# Mutations in a nanobody against a Shewanella methionine sulfoxide reductase

The starting design is a 125-residue nanobody (VHH) with no reliably predicted position on its target, peptide-methionine (S)-S-oxide reductase from Shewanella. All structures and binding changes here are computed, and none was measured in the lab.

Target: MPAKIALSGTCYWCLQAVLDHMKGISNTRIGWYQHESDKFEVVTADWDPRQLPLAELLRVHLCMFCQGSAHALRSRYPHGIYFDNPDTIAEARGLLEQNPQASHLHVAATRELIAADERYQHLFLRYPGLPFCRRIVAPQMEVFFNEFSDLSRTATTTEMDTD

Starting nanobody: QVQLVETGGGLVQAGGSLRLSCAASGRGFIYLDIAWFRQAPGTEREFVALILFFGMTEYADSVKGRFVISRDNDKNMAYLQMNSLKSEDTAIYYCGAVRLGRARDSLRASEYDYWGQGTQVTVSS

Computed backbone of the complex, before any changes:
Amino acid sequence: MPAKIALSGTCYWCLQAVLDHMKGISNTRIGWYQHESDKFEVVTADWDPRQLPLAELLRVHLCMFCQGSAHALRSRYPHGIYFDNPDTIAEARGLLEQNPQASHLHVAATRELIAADERYQHLFLRYPGLPFCRRIVAPQMEVFFNEFSDLSRTATTTEMDTD
Amino acid sequence: QVQLVETGGGLVQAGGSLRLSCAASGRGFIYLDIAWFRQAPGTEREFVALILFFGMTEYADSVKGRFVISRDNDKNMAYLQMNSLKSEDTAIYYCGAVRLGRARDSLRASEYDYWGQGTQVTVSS
């Protein structure tokens, strides 16, 4: 069975757009995890570590989703990756300790997703021409395709069952 | 901070038409989801129509085919064209807004952060 994962670190439409084009990733959904009296944006997905090794998943996250946010924005976009298996959490922490540039990435257990309205799912795939998608999401997708072409795939229509 | 002002309400005969306007002030109108709700005395606010920031629209079954929601991002305006009005359309109409991607269920009033003062629509028989 594929593992359940979640990622946080930038707006969830950017996260979902990248994840929708990664091999070994399927069934993405945007929403929030609850934190105290507030919530932060996450994307959940199914992950096949045989197609996308843990080290590569971490490398993409660090490169793509952990960049340069002001402290005030950090509460809204904490740098996190979340796994449903304690052994995977331990392995991820071990790999990140070997990389001094990775000290800011939080590793924790998955939580219950507070799902965003189904109308918001897969915005970039459905409406790539929107100003938000062109100005914010597309530049991240260009970085992903340029830096991680070997991890990329075409998004499938079965992951876009909302319309 | 977003401020909303509704206009265009009034008294109209059954079968007639009105156009409501929702003027938004503040930054970022193009990133707002906009919805109209209505409230008759003694009732809860009822969903009427929505237009998401990317243009997708949805309507309550009771108004489908009669009402049309639209937006003009250059003027920071949203509109509700109401045709074939019935006496049961009598209510205070409210324009609500929420910033992109924050709603769990865009059909529920509790999901909307900004509200106008409302404009009365009265349909006489």

Numbering is sequential along each chain. Each step mutates the incumbent, the best design so far.

## The CDR2 and CDR3 loops

Step 1 changes the binder's Phe53 to Met and Glu58 to Asp in CDR2, and Arg104 to Leu in CDR3. Like all starting residues, these have no assignable contacts. The variant should bind less avidly than the incumbent, and its position remains uncertain.

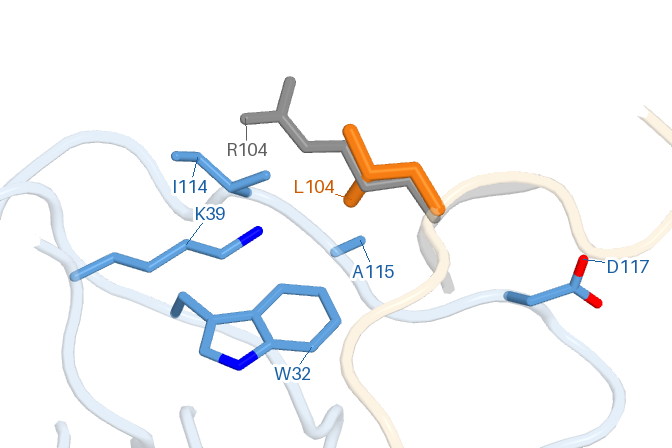
Arg104 to Leu (old side chain gray, new orange) with target Trp32, Lys39 and Asp117 (blue). Here and below, any dashes link polar atoms that lie close in one sampled model; some don't hold up in repeat predictions, and the text doesn't count them.

Step 2 trims two bulky binder residues, Phe54 to Val and Leu100 to Ala. The result is a predicted regression, again without dependable contacts to explain it.

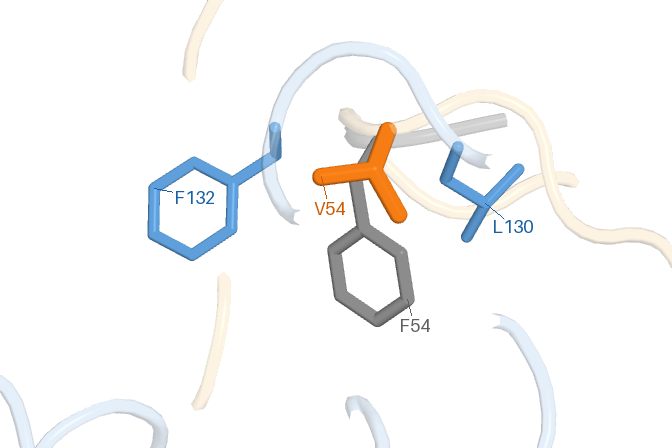
Phe54 to Val with target Leu130 and Phe132, the old binder overlaid on the new pose.

Step 3 enlarges two CDR3 residues, Gly101 to Ser and Ala103 to Tyr. This lowers predicted affinity, and the binder still finds no definite site.

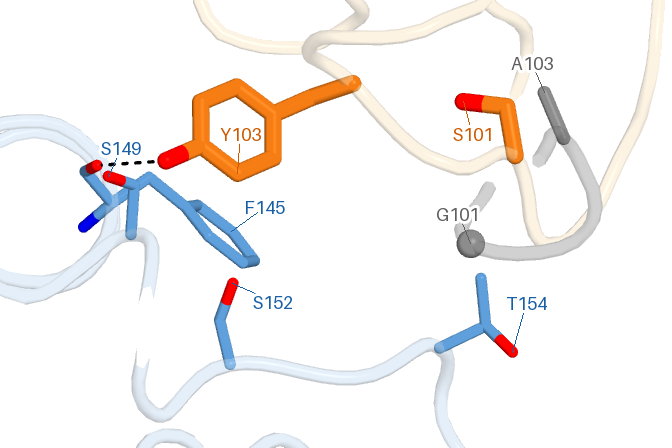
Ala103 to Tyr and Gly101 to Ser with target Phe145 and Ser149, the old binder overlaid on the new pose.

Step 4 changes binder Phe53 to Leu, Phe54 to Trp and Ser106 to Phe. As modeled, this hydrophobic set appears to impair binding, and the placement stays unresolved.

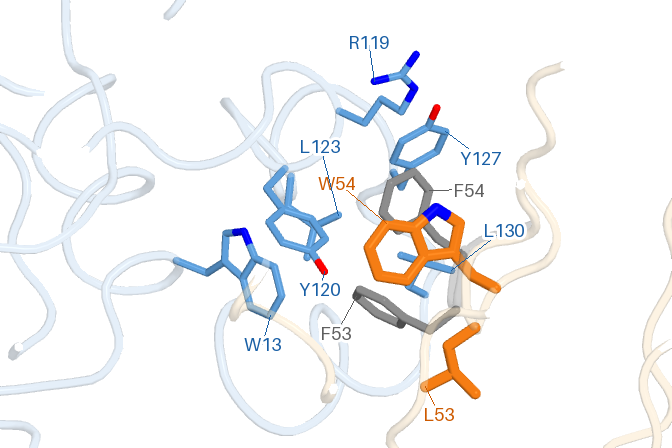
Phe54 to Trp and Phe53 to Leu with target Trp13, Tyr120 and Tyr127.

Step 5 pairs binder Phe54 to Val with Ala103 to Asn. The change is computed to reduce affinity and yields no trustworthy complex.

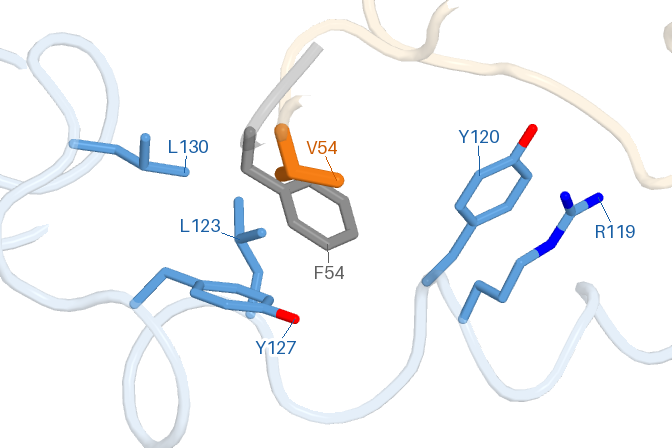
Phe54 to Val with target Tyr120, Tyr127 and Leu130.

Step 6 combines Phe54 to Val with a CDR3 charge reversal, Arg104 to Glu. This binder underperforms the incumbent in predicted binding, with its orientation still in doubt.

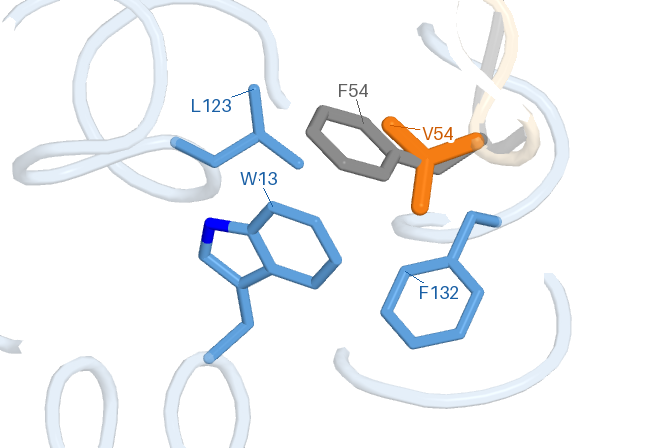
Phe54 to Val with target Trp13, Leu123 and Phe132, the old binder overlaid on the new pose.

Step 7 changes two CDR2 neighbors, Phe53 to Tyr and Phe54 to Val. The variant should bind less avidly, and no firm contacts show why. The starting design remains the incumbent.

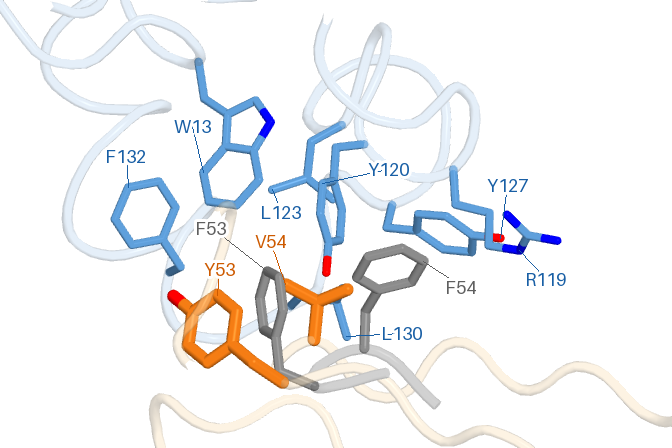
Phe54 to Val and Phe53 to Tyr with target Trp13, Tyr127 and Leu130.

Step 8 changes binder Phe54 to Val, Leu100 to Ala and Ser106 to Val. This is a large predicted improvement, and all three mutations are carried forward. The binder now takes a defined position, with Val54 against target Tyr127 and Leu130, and Ala100 grazing target Trp13 and Tyr120. Val106 rests on target Asp117, Arg119 and Tyr120, and its backbone hydrogen-bonds to Asp117. Only Val106 separates this variant from step 2, so it is decisive in this background, perhaps because a compact, branched side chain adds packing and steadies the loop.

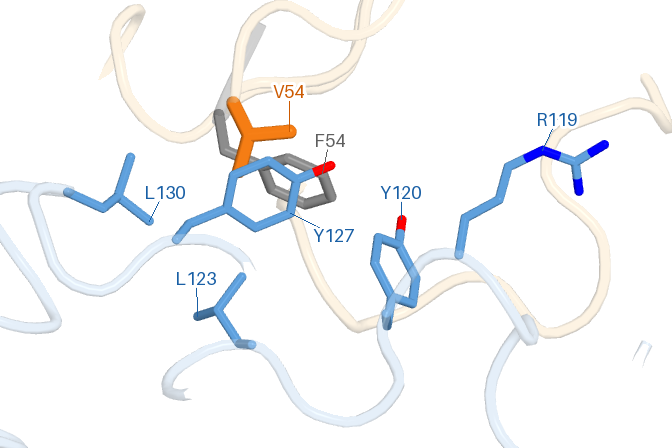
Phe54 to Val with target Tyr120, Leu123, Tyr127 and Leu130.

Step 9 changes binder Phe53 to Tyr and Arg104 to Glu. In the incumbent, Phe53 lies against target Trp13, Leu123 and Leu130, and Arg104 against target Ile114. The pair raises predicted affinity and is retained. Tyr53 keeps only Leu130 of those partners but hydrogen-bonds to the backbone of target Phe132. Glu104 contacts target Trp32 and Ile114, forms a salt bridge with Lys39, and makes a backbone-to-backbone hydrogen bond with Asp117. Binder Tyr31 gains a hydrogen bond to target Arg135, while contact with target Tyr120 passes from binder residues 101, 103 and 106 to Val54 and Ala100.

An acid plausibly suits target Lys39 better than arginine does, though neither mutation is isolated. Both appeared in poorer variants in steps 6 and 7, so their value probably depends on the surrounding sequence.

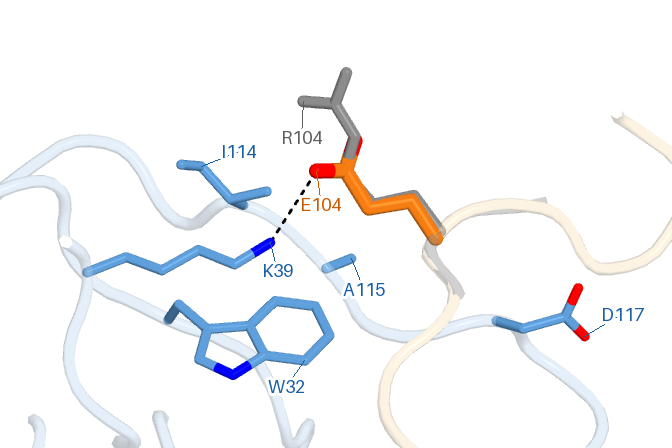
Arg104 to Glu with target Trp32, Lys39, Ile114 and Asp117.

## CDR1 and CDR3 position 105

Step 10 changes Gly28 to Thr and Tyr31 to Arg in CDR1. Gly28 has no persistent target contact, and Tyr31 hydrogen-bonds to target Arg135. In the model, the pair appears to impair binding severely, and the defined position is lost. Arg31 may be repelled by target Arg135, or the loop may need glycine's flexibility.

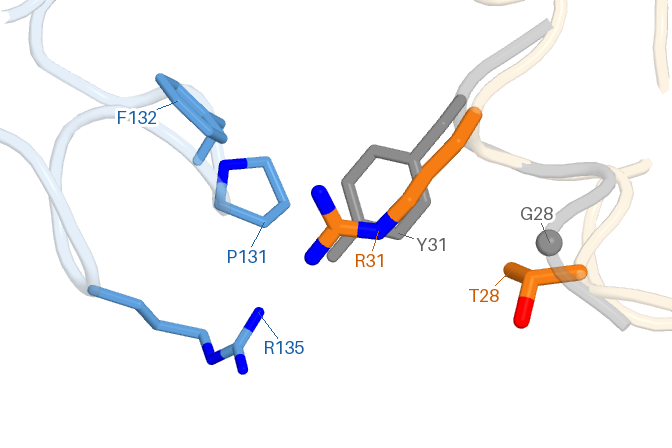
Tyr31 to Arg and Gly28 to Thr with target Phe132 and Arg135, the variant overlaid on the earlier pose.

Step 11 changes binder Leu32 to Tyr and Asp105 to Asn. Leu32 makes no lasting target contact, while Asp105 sits near the like charge of target Asp117. The variant is predicted to enhance affinity and becomes the incumbent. Tyr32 also stays clear of the target, Asn105 brushes target Asp117 and Arg119, and binder Leu52 gains contact with target Tyr120. A neutral amide of similar size likely relieves the repulsion, although an indirect contribution from Tyr32 cannot be excluded.

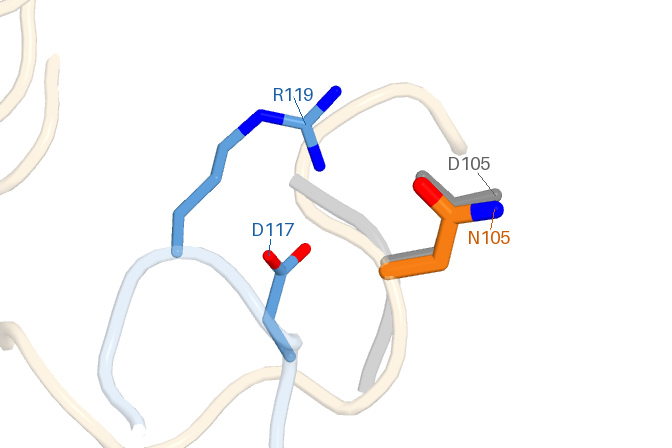
Asp105 to Asn with target Asp117 and Arg119.

## CDR2 and CDR3 around target Tyr120

Step 12 restores two starting residues, changing Val54 to Phe and Glu104 to Arg. Val54 sits against target Tyr120 and Tyr127, and Glu104 holds the salt bridge to target Lys39 along with its Trp32, Ile114 and Asp117 contacts. This binder falls far short of the incumbent in predicted binding and cannot be placed reliably. Crowding at 54 and a positive charge facing Lys39 may both contribute.

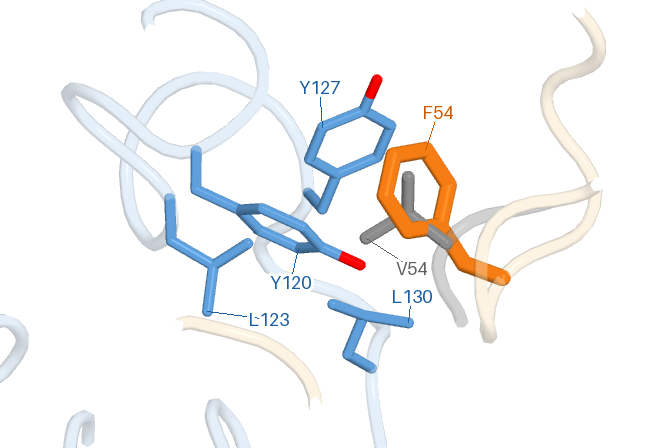
Val54 to Phe with target Tyr120, Tyr127 and Leu130, the variant overlaid on the earlier pose.

Step 13 changes the same binder residues, Val54 to Tyr and Glu104 to Arg. The variant should bind far less avidly, and its position is again uncertain. The salt bridge is a likely shared casualty, but the step 8 design docked with Arg104, so arginine does not always prevent docking.

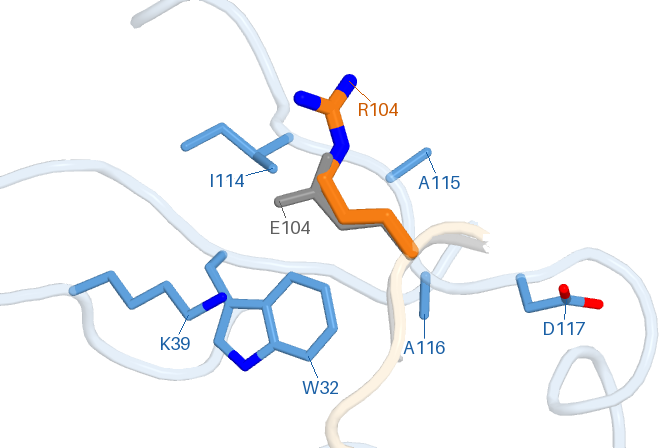
Glu104 to Arg with target Trp32, Lys39, Ile114 and Asp117.

Step 14 changes Ala103 to Lys and Leu107 to Trp in CDR3. The Ala103 backbone hydrogen-bonds to that of target Asp117, and Leu107 only skims target Arg119. The result is a large predicted regression with no settled complex. Either larger side chain could disturb the close approach that backbone pairing requires.

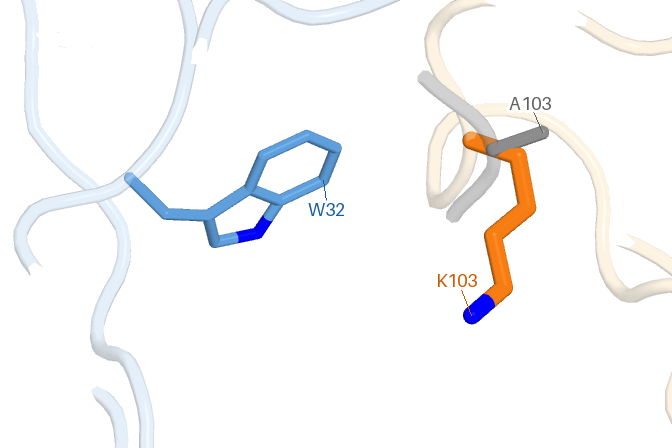
Ala103 to Lys with target Trp32, the variant overlaid on the earlier pose.

Step 15 changes binder Tyr53 to Gly and Val54 to Tyr. Tyr53 now has a backbone hydrogen bond to target Tyr120 and leans on Leu130, while Val54 meets target Tyr120 and Tyr127. The pair sharply lowers predicted affinity. Gly53 makes no steady contact, whereas Tyr54 reaches target Leu123, Tyr127 and Leu130 and hydrogen-bonds to the Arg119 backbone. Target Tyr120 loses binder Leu52 and Ala100 and engages residues 101, 103 and 106 instead. The new contacts apparently do not make up for the missing ring at 53 and the rearranged packing.

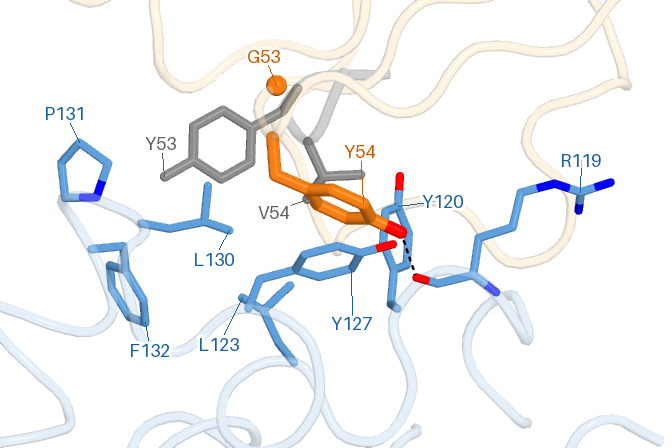
Val54 to Tyr and Tyr53 to Gly with target Arg119, Tyr120, Tyr127 and Leu130.

Step 16 changes binder Glu58 to Ile and Gly101 to Pro. Glu58 forms a salt bridge with target Arg119, and the Gly101 backbone hydrogen-bonds to target Tyr12. As modeled, the pair appears to impair binding greatly, and the binder shifts. Ile58 merely rests on Arg119, and Pro101 on target Tyr12 and Trp13. Binder Tyr53 and Val54 gain contact with Trp13, but Asp33 and Tyr53 lose interactions with target Tyr120. Isoleucine carries no charge and proline has no backbone NH, so the loss of two polar links is a plausible cause.

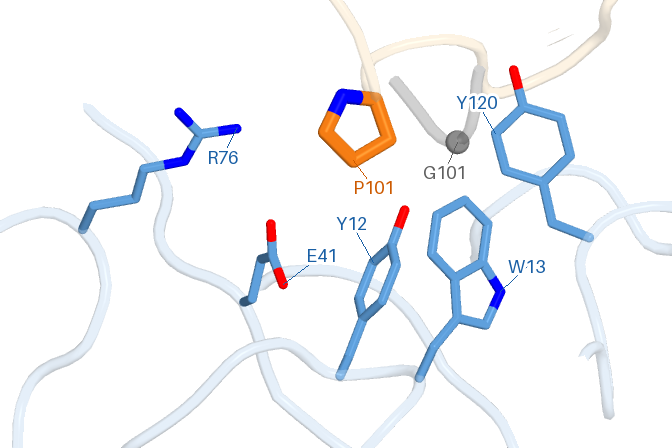
Gly101 to Pro with target Tyr12, Trp13 and Tyr120.

Step 17 changes binder Leu52 to Tyr and Glu104 to His. Leu52 lies against target Arg119 and Tyr120, and Glu104 pairs with target Lys39. The change is computed to reduce affinity greatly and leaves the placement unresolved. Histidine cannot supply the negative charge, and tyrosine may be too bulky at 52.

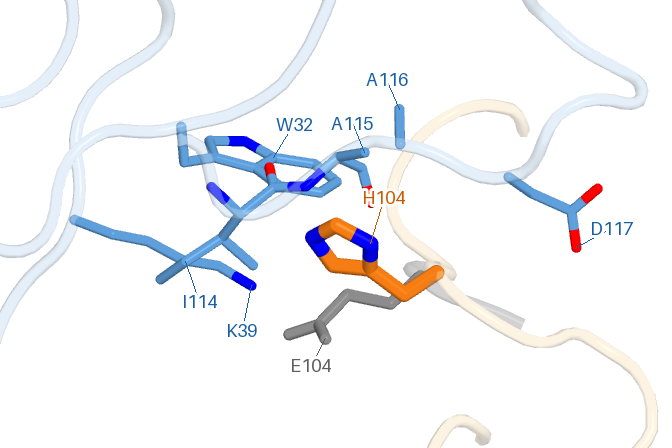
Glu104 to His with target Trp32, Lys39 and Asp117, the variant overlaid on the earlier pose.

## The interface as a whole

The best design comes from step 11 and carries the mutations to Tyr32, Tyr53, Val54, Ala100, Glu104, Asn105 and Val106. It is predicted to bind far better than the start, though its interface is modeled with only moderate confidence.

Final nanobody: QVQLVETGGGLVQAGGSLRLSCAASGRGFIYYDIAWFRQAPGTEREFVALILYVGMTEYADSVKGRFVISRDNDKNMAYLQMNSLKSEDTAIYYCGAVRAGRAENVLRASEYDYWGQGTQVTVSS

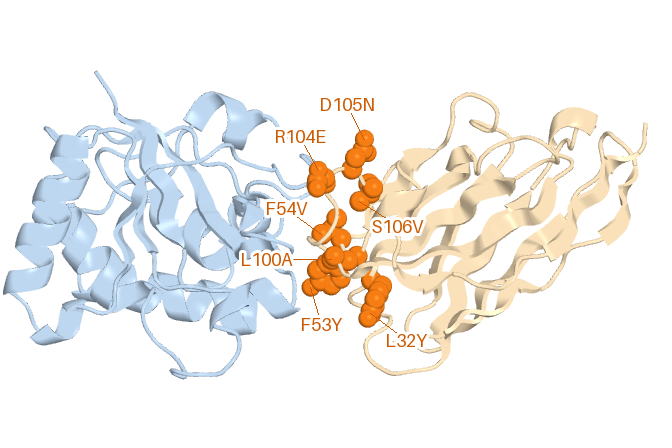
The final complex, with the target pale blue, the binder pale orange and the side chains that differ from the start as orange spheres.

The predictions favor a binder that grips the target loop bearing Asp117, Arg119 and Tyr120. Binder Asp33, Leu52, Tyr53, Val54 and Ala100 surround target Tyr120, with a ring preferred at 53 and compact nonpolar side chains at 54 and 100. Acids at binder 58 and 104 meet target Arg119 and Lys39. Binder Ala103, Glu104 and Val106 hold target Asp117 through their backbones, helped apparently by a neutral residue at 105, and Gly101 bonds to target Tyr12.

The predictions disfavor removing either of those acids, placing like charges near target Asp117 or Arg135, putting proline at binder 101, and adding bulk at 52, 54, 103 or 107. Because the mutations came in groups, most of these single-position preferences remain inferences.